# Substitutions in a minibinder against SdhE

The target was the FAD assembly factor SdhE.

Target sequence: MPDQSRLRGPRLGCILPGKFEEGSMVEQVELNRLFWHSRRGMLELDVLLVPFVQEVYATLNQVDRDLYVRLLTCEDQDMFGWFMERSESQDPELQRMVRMILDRVQPK

Starting minibinder: PLFASPGNLSEAEFRRENAPMLRRYARLVRNVQRRQGKSPAEAEALIEELIDRFYRRYLRLNQ

Every structure and binding effect described here was computed rather than measured.

## Trial 1: L2R

Should L2R be adopted, the model predicted, the target would be held more weakly. Leu2, in a binder loop, had rested against the target's Phe80. The arginine variant could not be placed reliably, so its contacts were unknown, but a charged side chain probably suited that aromatic ring less well than leucine. The starting sequence remained the working design.

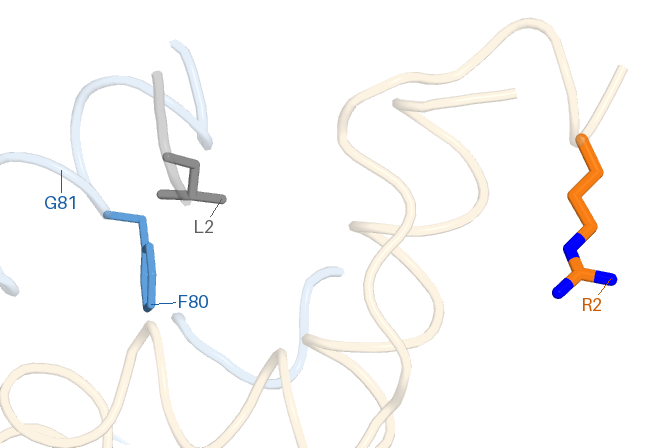
L2R laid onto the earlier design's pose, with the old side chain in gray, the new one in orange and target residues Phe80 and Gly81 in blue. Throughout, dashed lines are the polar contacts of just the one model drawn; the discussion ignores those that don't recur across predictions.

## Trial 2: R24M

The short version for R24M: likely no change in predicted binding. On the binder's first helix, Arg24 had formed a salt bridge with the target's Glu85 while lying near its positively charged Arg86. Methionine gave up both the attraction and the repulsion and settled against target Met84, apparently an even trade. Arg24 stayed.

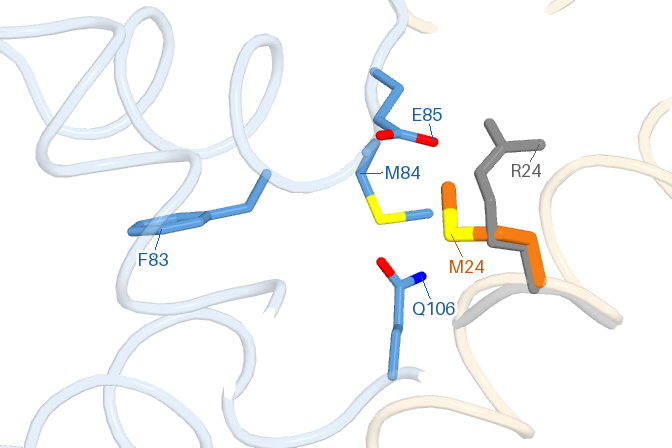
R24M with target residues Phe83, Met84, Glu85 and Gln106.

## Trial 3: R35H

With R35H, computed affinity held. Arg35, on the binder's first helix, had paired with the target's Glu55 and leaned on its like-charged Arg104. Histidine only grazed those two residues and target Val105. Relief from repulsion may have offset the lost salt bridge, and the substitution was not kept.

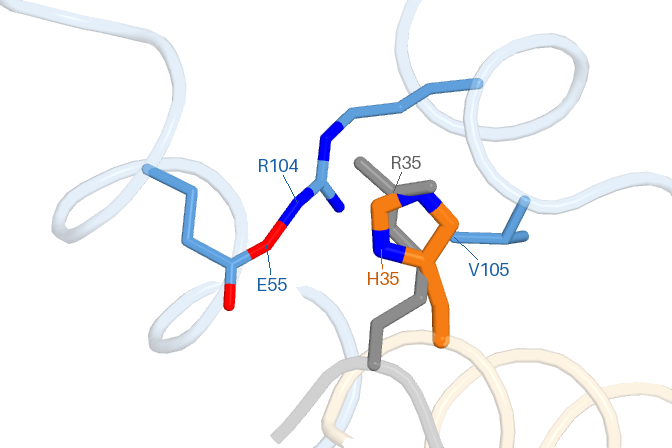
R35H with target residues Glu55, Arg104 and Val105.

## Trial 4: M21F

In the M21F variant, the modelled interaction with the target was preserved. Met21, on the binder's first helix, had touched target Met84 and Arg86. Phenylalanine kept Met84 and reached target Phe80, while the binder's Leu2 took over the contact with Arg86. The packing seemed to be rearranged without net gain, and Met21 stayed.

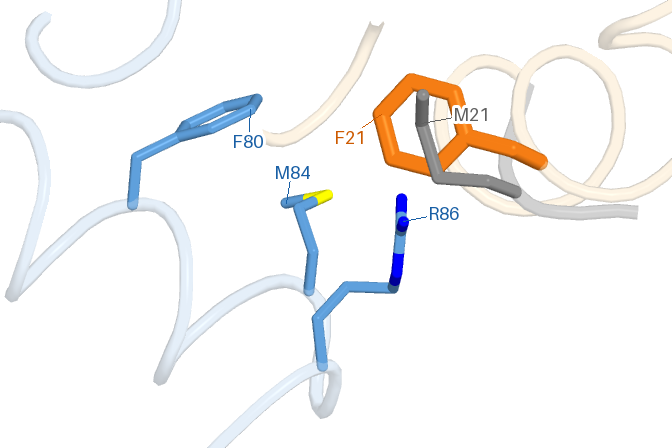
M21F with target residues Phe80, Met84 and Arg86.

## Trial 5: A41E

By the model's reckoning, the A41E variant was about as good a binder as the working design. Position 41, on the binder's second helix, made no lasting contact with the target as either alanine or glutamate, so the added charge probably had little to act on. It was not carried forward.

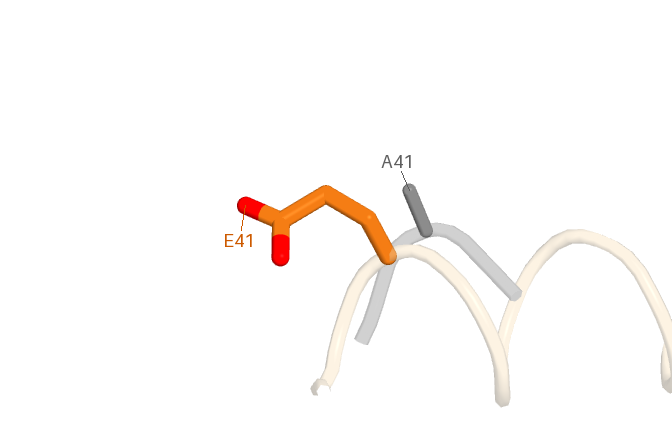
A41E, with no target residue close enough to be drawn.

## Trial 6: E49L

Should E49L be adopted, the target would be expected to be held about equally tightly. Glu49, on the binder's second helix, had lain against target Leu43. Leucine might seem a better match for that greasy neighbour, but it hardly reached it and presumably buried little surface. Glu49 stayed.

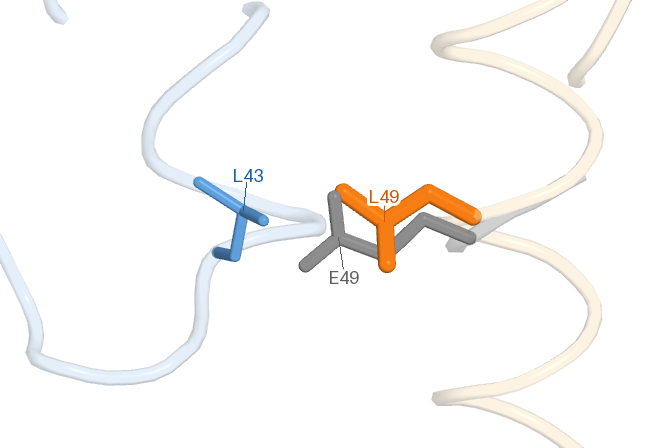
E49L with target residue Leu43.

## Trial 7: L50W

The short version for L50W: likely worse binding, according to the prediction. Leu50, on the binder's second helix, had nestled among the target's Leu43, Glu44 and Val47. No trustworthy pose emerged for the variant, leaving only the inference that tryptophan's double ring was too bulky for this spot. Leucine was retained.

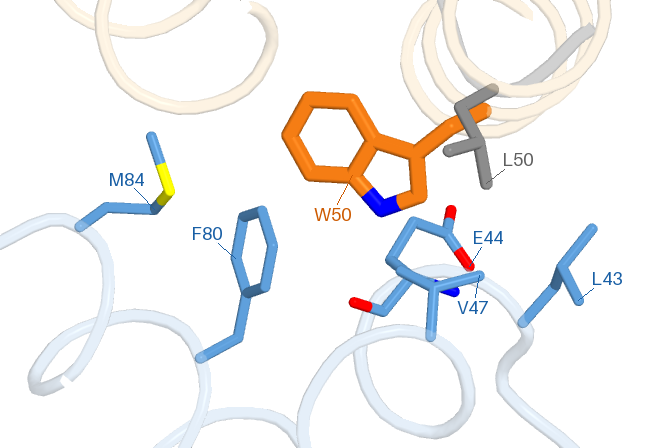
L50W laid onto the earlier design's pose, with target residues Leu43, Glu44, Val47, Phe80 and Met84.

## Trial 8: A4K

After A4K, predicted affinity held steady. Ala4, in a binder loop, had just brushed the target's Arg86, and lysine put a second positive charge near it. The repulsion seemed to cost little, perhaps because a flexible lysine on a loop can turn toward water. The working design was unchanged.

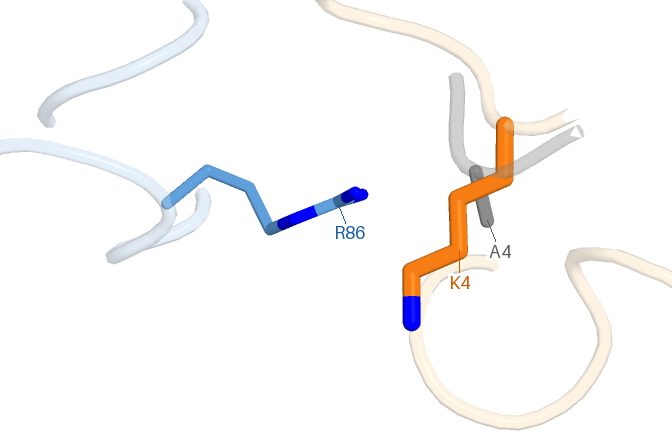
A4K with target residue Arg86.

## Trial 9: F54M

In the F54M variant, the predicted interaction with the target was greatly strengthened. Phe54, on the binder's second helix, had pressed against target Glu44 and Phe80. Methionine kept both contacts, and a backbone hydrogen bond to Glu44 appeared.

Methionine is hydrophobic like phenylalanine, but slimmer and more flexible. It may have let the helix seat more closely against the target, which is one way a side-chain change can bring about a backbone bond. F54M entered the working design.

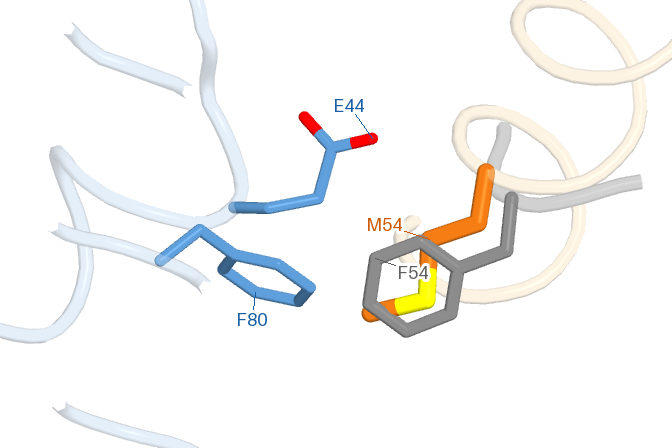
F54M with target residues Glu44 and Phe80.

## Trial 10: R24V

By the model's reckoning, the R24V variant was a weaker binder than the working design, which now carried Met54. The salt bridge from binder Arg24 to target Glu85 gave way to a glancing touch. Methionine had also lost this bridge, but had reached target Met84 in exchange. Valine was probably too short to compensate that way, and it was dropped.

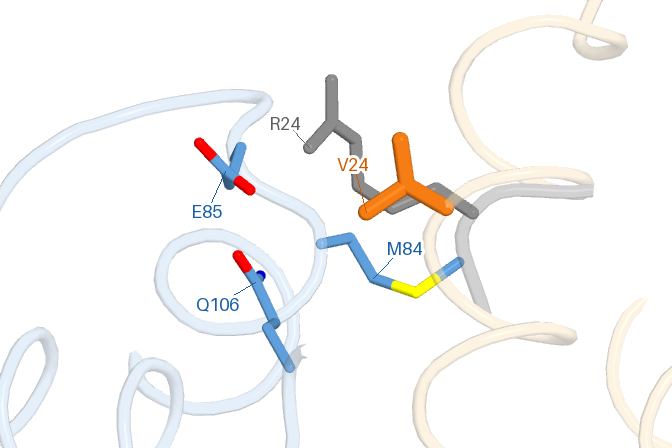
R24V with target residues Met84, Glu85 and Gln106.

## Trial 11: V32W

Should V32W be adopted, the prediction ran, the target would be held far more weakly. Val32, on the binder's first helix, had fitted against target Pro51 and Val105. Tryptophan kept Pro51 but exchanged Val105 for target Val47.

The disturbance spread. Binder residues Tyr25, Leu28 and Gln36 lost their respective contacts with target Met84, Gln106 and Pro51. Binder Tyr25 now met target Leu48, binder Arg53 met target Glu44, and binder Arg24 came near the target's like-charged Arg99. The large ring appeared to have shifted the whole binder, and Val32 stayed.

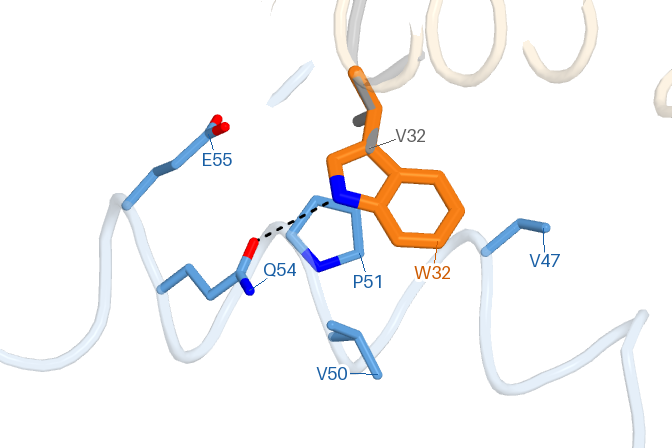
V32W with the old binder laid onto the new pose, showing target residues Val47, Val50, Pro51, Gln54 and Glu55.

## Trial 12: M21L

The short version for M21L: likely no change in modelled binding. Leucine on the binder's first helix touched target Met84 and Arg86, just as methionine had. Together with the phenylalanine result, this suggested that position 21 accepted hydrophobic side chains of several shapes. Met21 was retained.

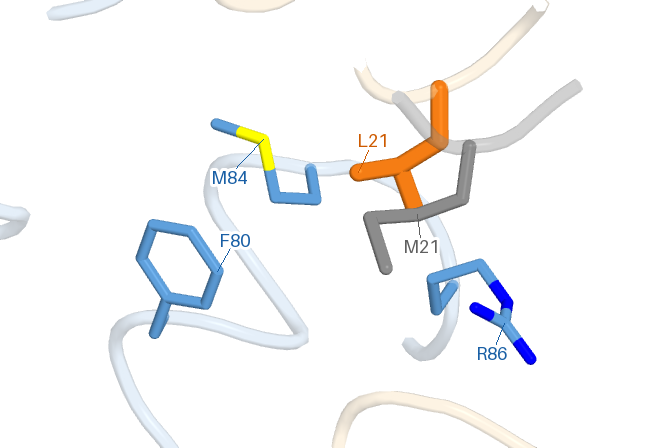
M21L with target residues Phe80, Met84 and Arg86.

## Trial 13: R53W

As a result of R53W, predicted affinity decreased. Both side chains lay against target Leu43 from the binder's second helix, so the contact changes came elsewhere. Binder Met21, Val29 and Asn31 picked up target Phe80, Val47 and Pro107, respectively. Meanwhile, binder Arg35 lost its salt bridge to target Glu55, and binder Leu50 lost touch with target Glu44. The bulky ring may have nudged the interface into a poorer fit despite the new contacts. Arg53 stayed.

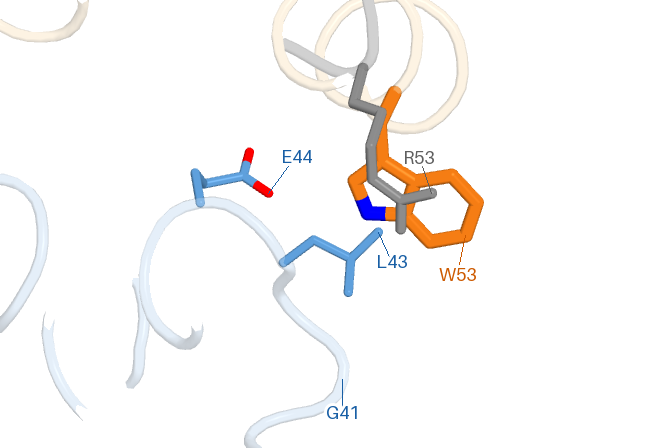
R53W with target residues Gly41, Leu43 and Glu44.

## Trial 14: S5G

In the S5G variant, the computed interaction with the target was preserved. Neither serine nor glycine at this binder loop position touched the target consistently. Binder Phe3 gained a contact with target Phe80, possibly because glycine loosened the loop, but no benefit followed and Ser5 stayed.

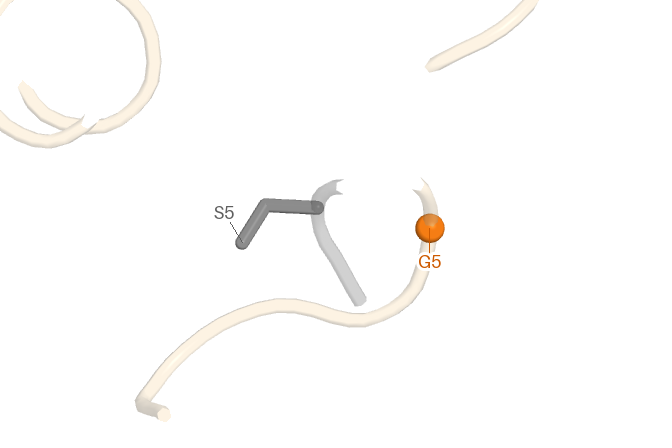
S5G, with no target residue near enough to be drawn.

## Trial 15: R35Y

By the model's reckoning, the R35Y variant bound more weakly than the working design. Binder Arg35 had formed a salt bridge with target Glu55 while sitting near target Arg104, whereas tyrosine rested on target Val105. The lost bridge was a tempting explanation, but histidine had lost it without penalty in the starting design. Tyrosine's larger ring may simply have fitted less well, and it was not kept.

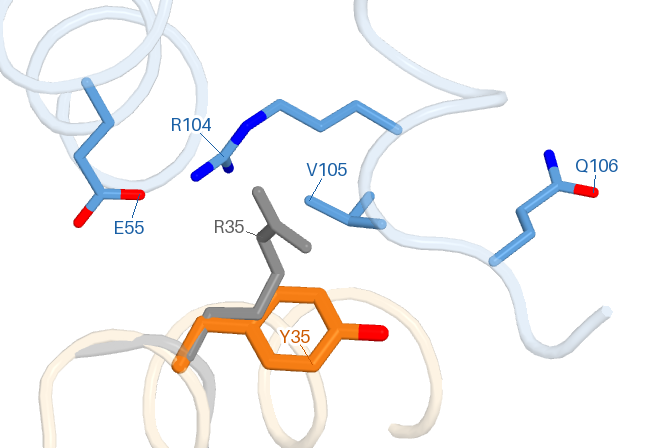
R35Y with target residues Glu55, Arg104, Val105 and Gln106.

## Trial 16: R24Y

Should R24Y be adopted, the model indicated, the target would be held more tightly. Binder position 24 gave up its salt bridge to target Glu85, but tyrosine lay against the target's Met84 and made a hydrogen bond to its Gln106.

This fitted the other substitutions here. Valine had replaced the bridge with almost nothing and lost ground, while methionine, tested before F54M, had replaced it with packing and broken even. Tyrosine probably came out ahead by offering both a ring for packing and a polar tip. R24Y joined F54M in the working design.

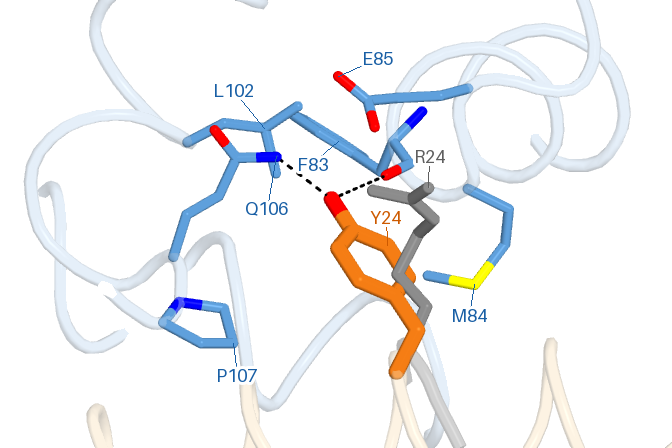
R24Y with target residues Phe83, Met84, Glu85, Leu102, Gln106 and Pro107.

## Trial 17: R35Y

The short version for R35Y, now alongside binder Tyr24: likely worse binding, as predicted before. Tyrosine again rested on target Val105. This time, binder Arg35 had been near target Arg104 with no salt bridge to lose, so a broken bridge could not account for both results. The contacts left the penalty unexplained, and Arg35 stayed.

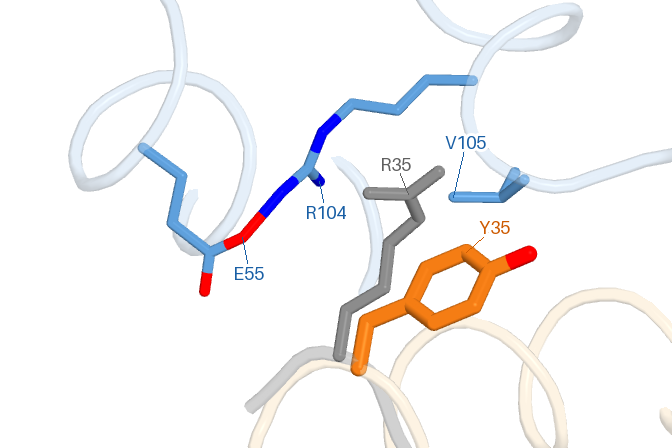
R35Y with target residues Glu55, Arg104 and Val105.

## Trial 18: S5G

With S5G added to the updated working design, predicted affinity held. Binder position 5 again had no stable contact with the target before or after. Nearby, binder Leu2 gained a contact with target Gln77, another loop adjustment that seemed to matter little. The substitution was left out.

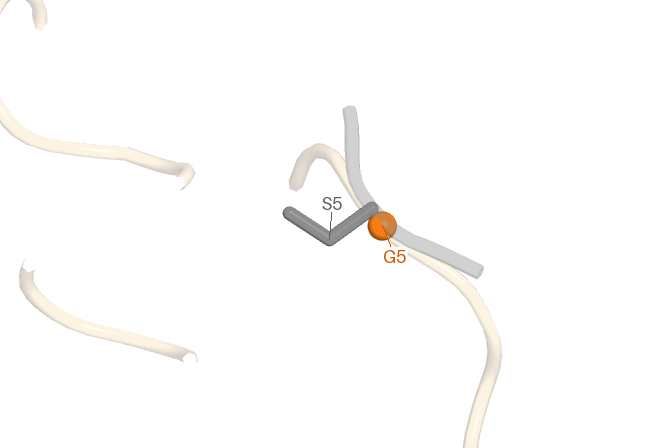
S5G, with no target residue within drawing range.

## The final design: R24Y+F54M

The best design overall carried R24Y+F54M. It was predicted to bind far better than the starting design, and its interface was modelled with confidence.

Final sequence: PLFASPGNLSEAEFRRENAPMLRYYARLVRNVQRRQGKSPAEAEALIEELIDRMYRRYLRLNQ

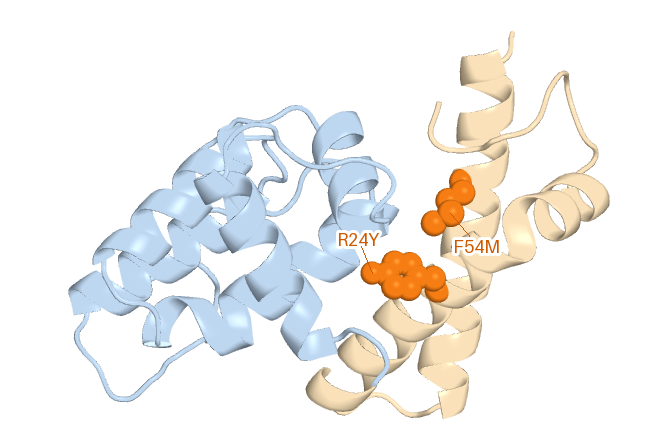
The whole final complex, with the target in pale blue, the binder in pale orange and the R24Y+F54M side chains as orange spheres.

## What SdhE wants from a binder

On the binder's second helix, the predictions favored a flexible hydrophobic side chain at position 54, where methionine met target Glu44 and Phe80 and gave the largest gain. Target Glu44 was a hub, also engaged by binder Tyr25, Leu50 and, through a salt bridge, Arg57. Leucine at 50 and arginine at 53, both against target Leu43, were preferred to tryptophan.

On the first helix, the predictions favored tyrosine at 24, combining packing on target Met84 with a hydrogen bond to target Gln106, and a compact valine at 32, against target Pro51 and Val105. Binder position 21 accepted methionine, leucine or phenylalanine, and 35 accepted arginine or histidine. Binder Tyr25, Asn31 and Gln36 supplied hydrogen bonds and Leu28 supplied packing, though these, like Arg57, were never varied. In the loop, binder Leu2 offered a hydrophobic partner for target Phe80, while the substitutions tried at binder positions 4, 5, 41 and 49 made little difference.

The predictions argued against tryptophan at binder positions 50, 53 and especially 32, as well as arginine at 2, valine at 24 and tyrosine at 35. Overall, they favored side chains that combined packing with a new hydrogen bond and left the surrounding fit intact.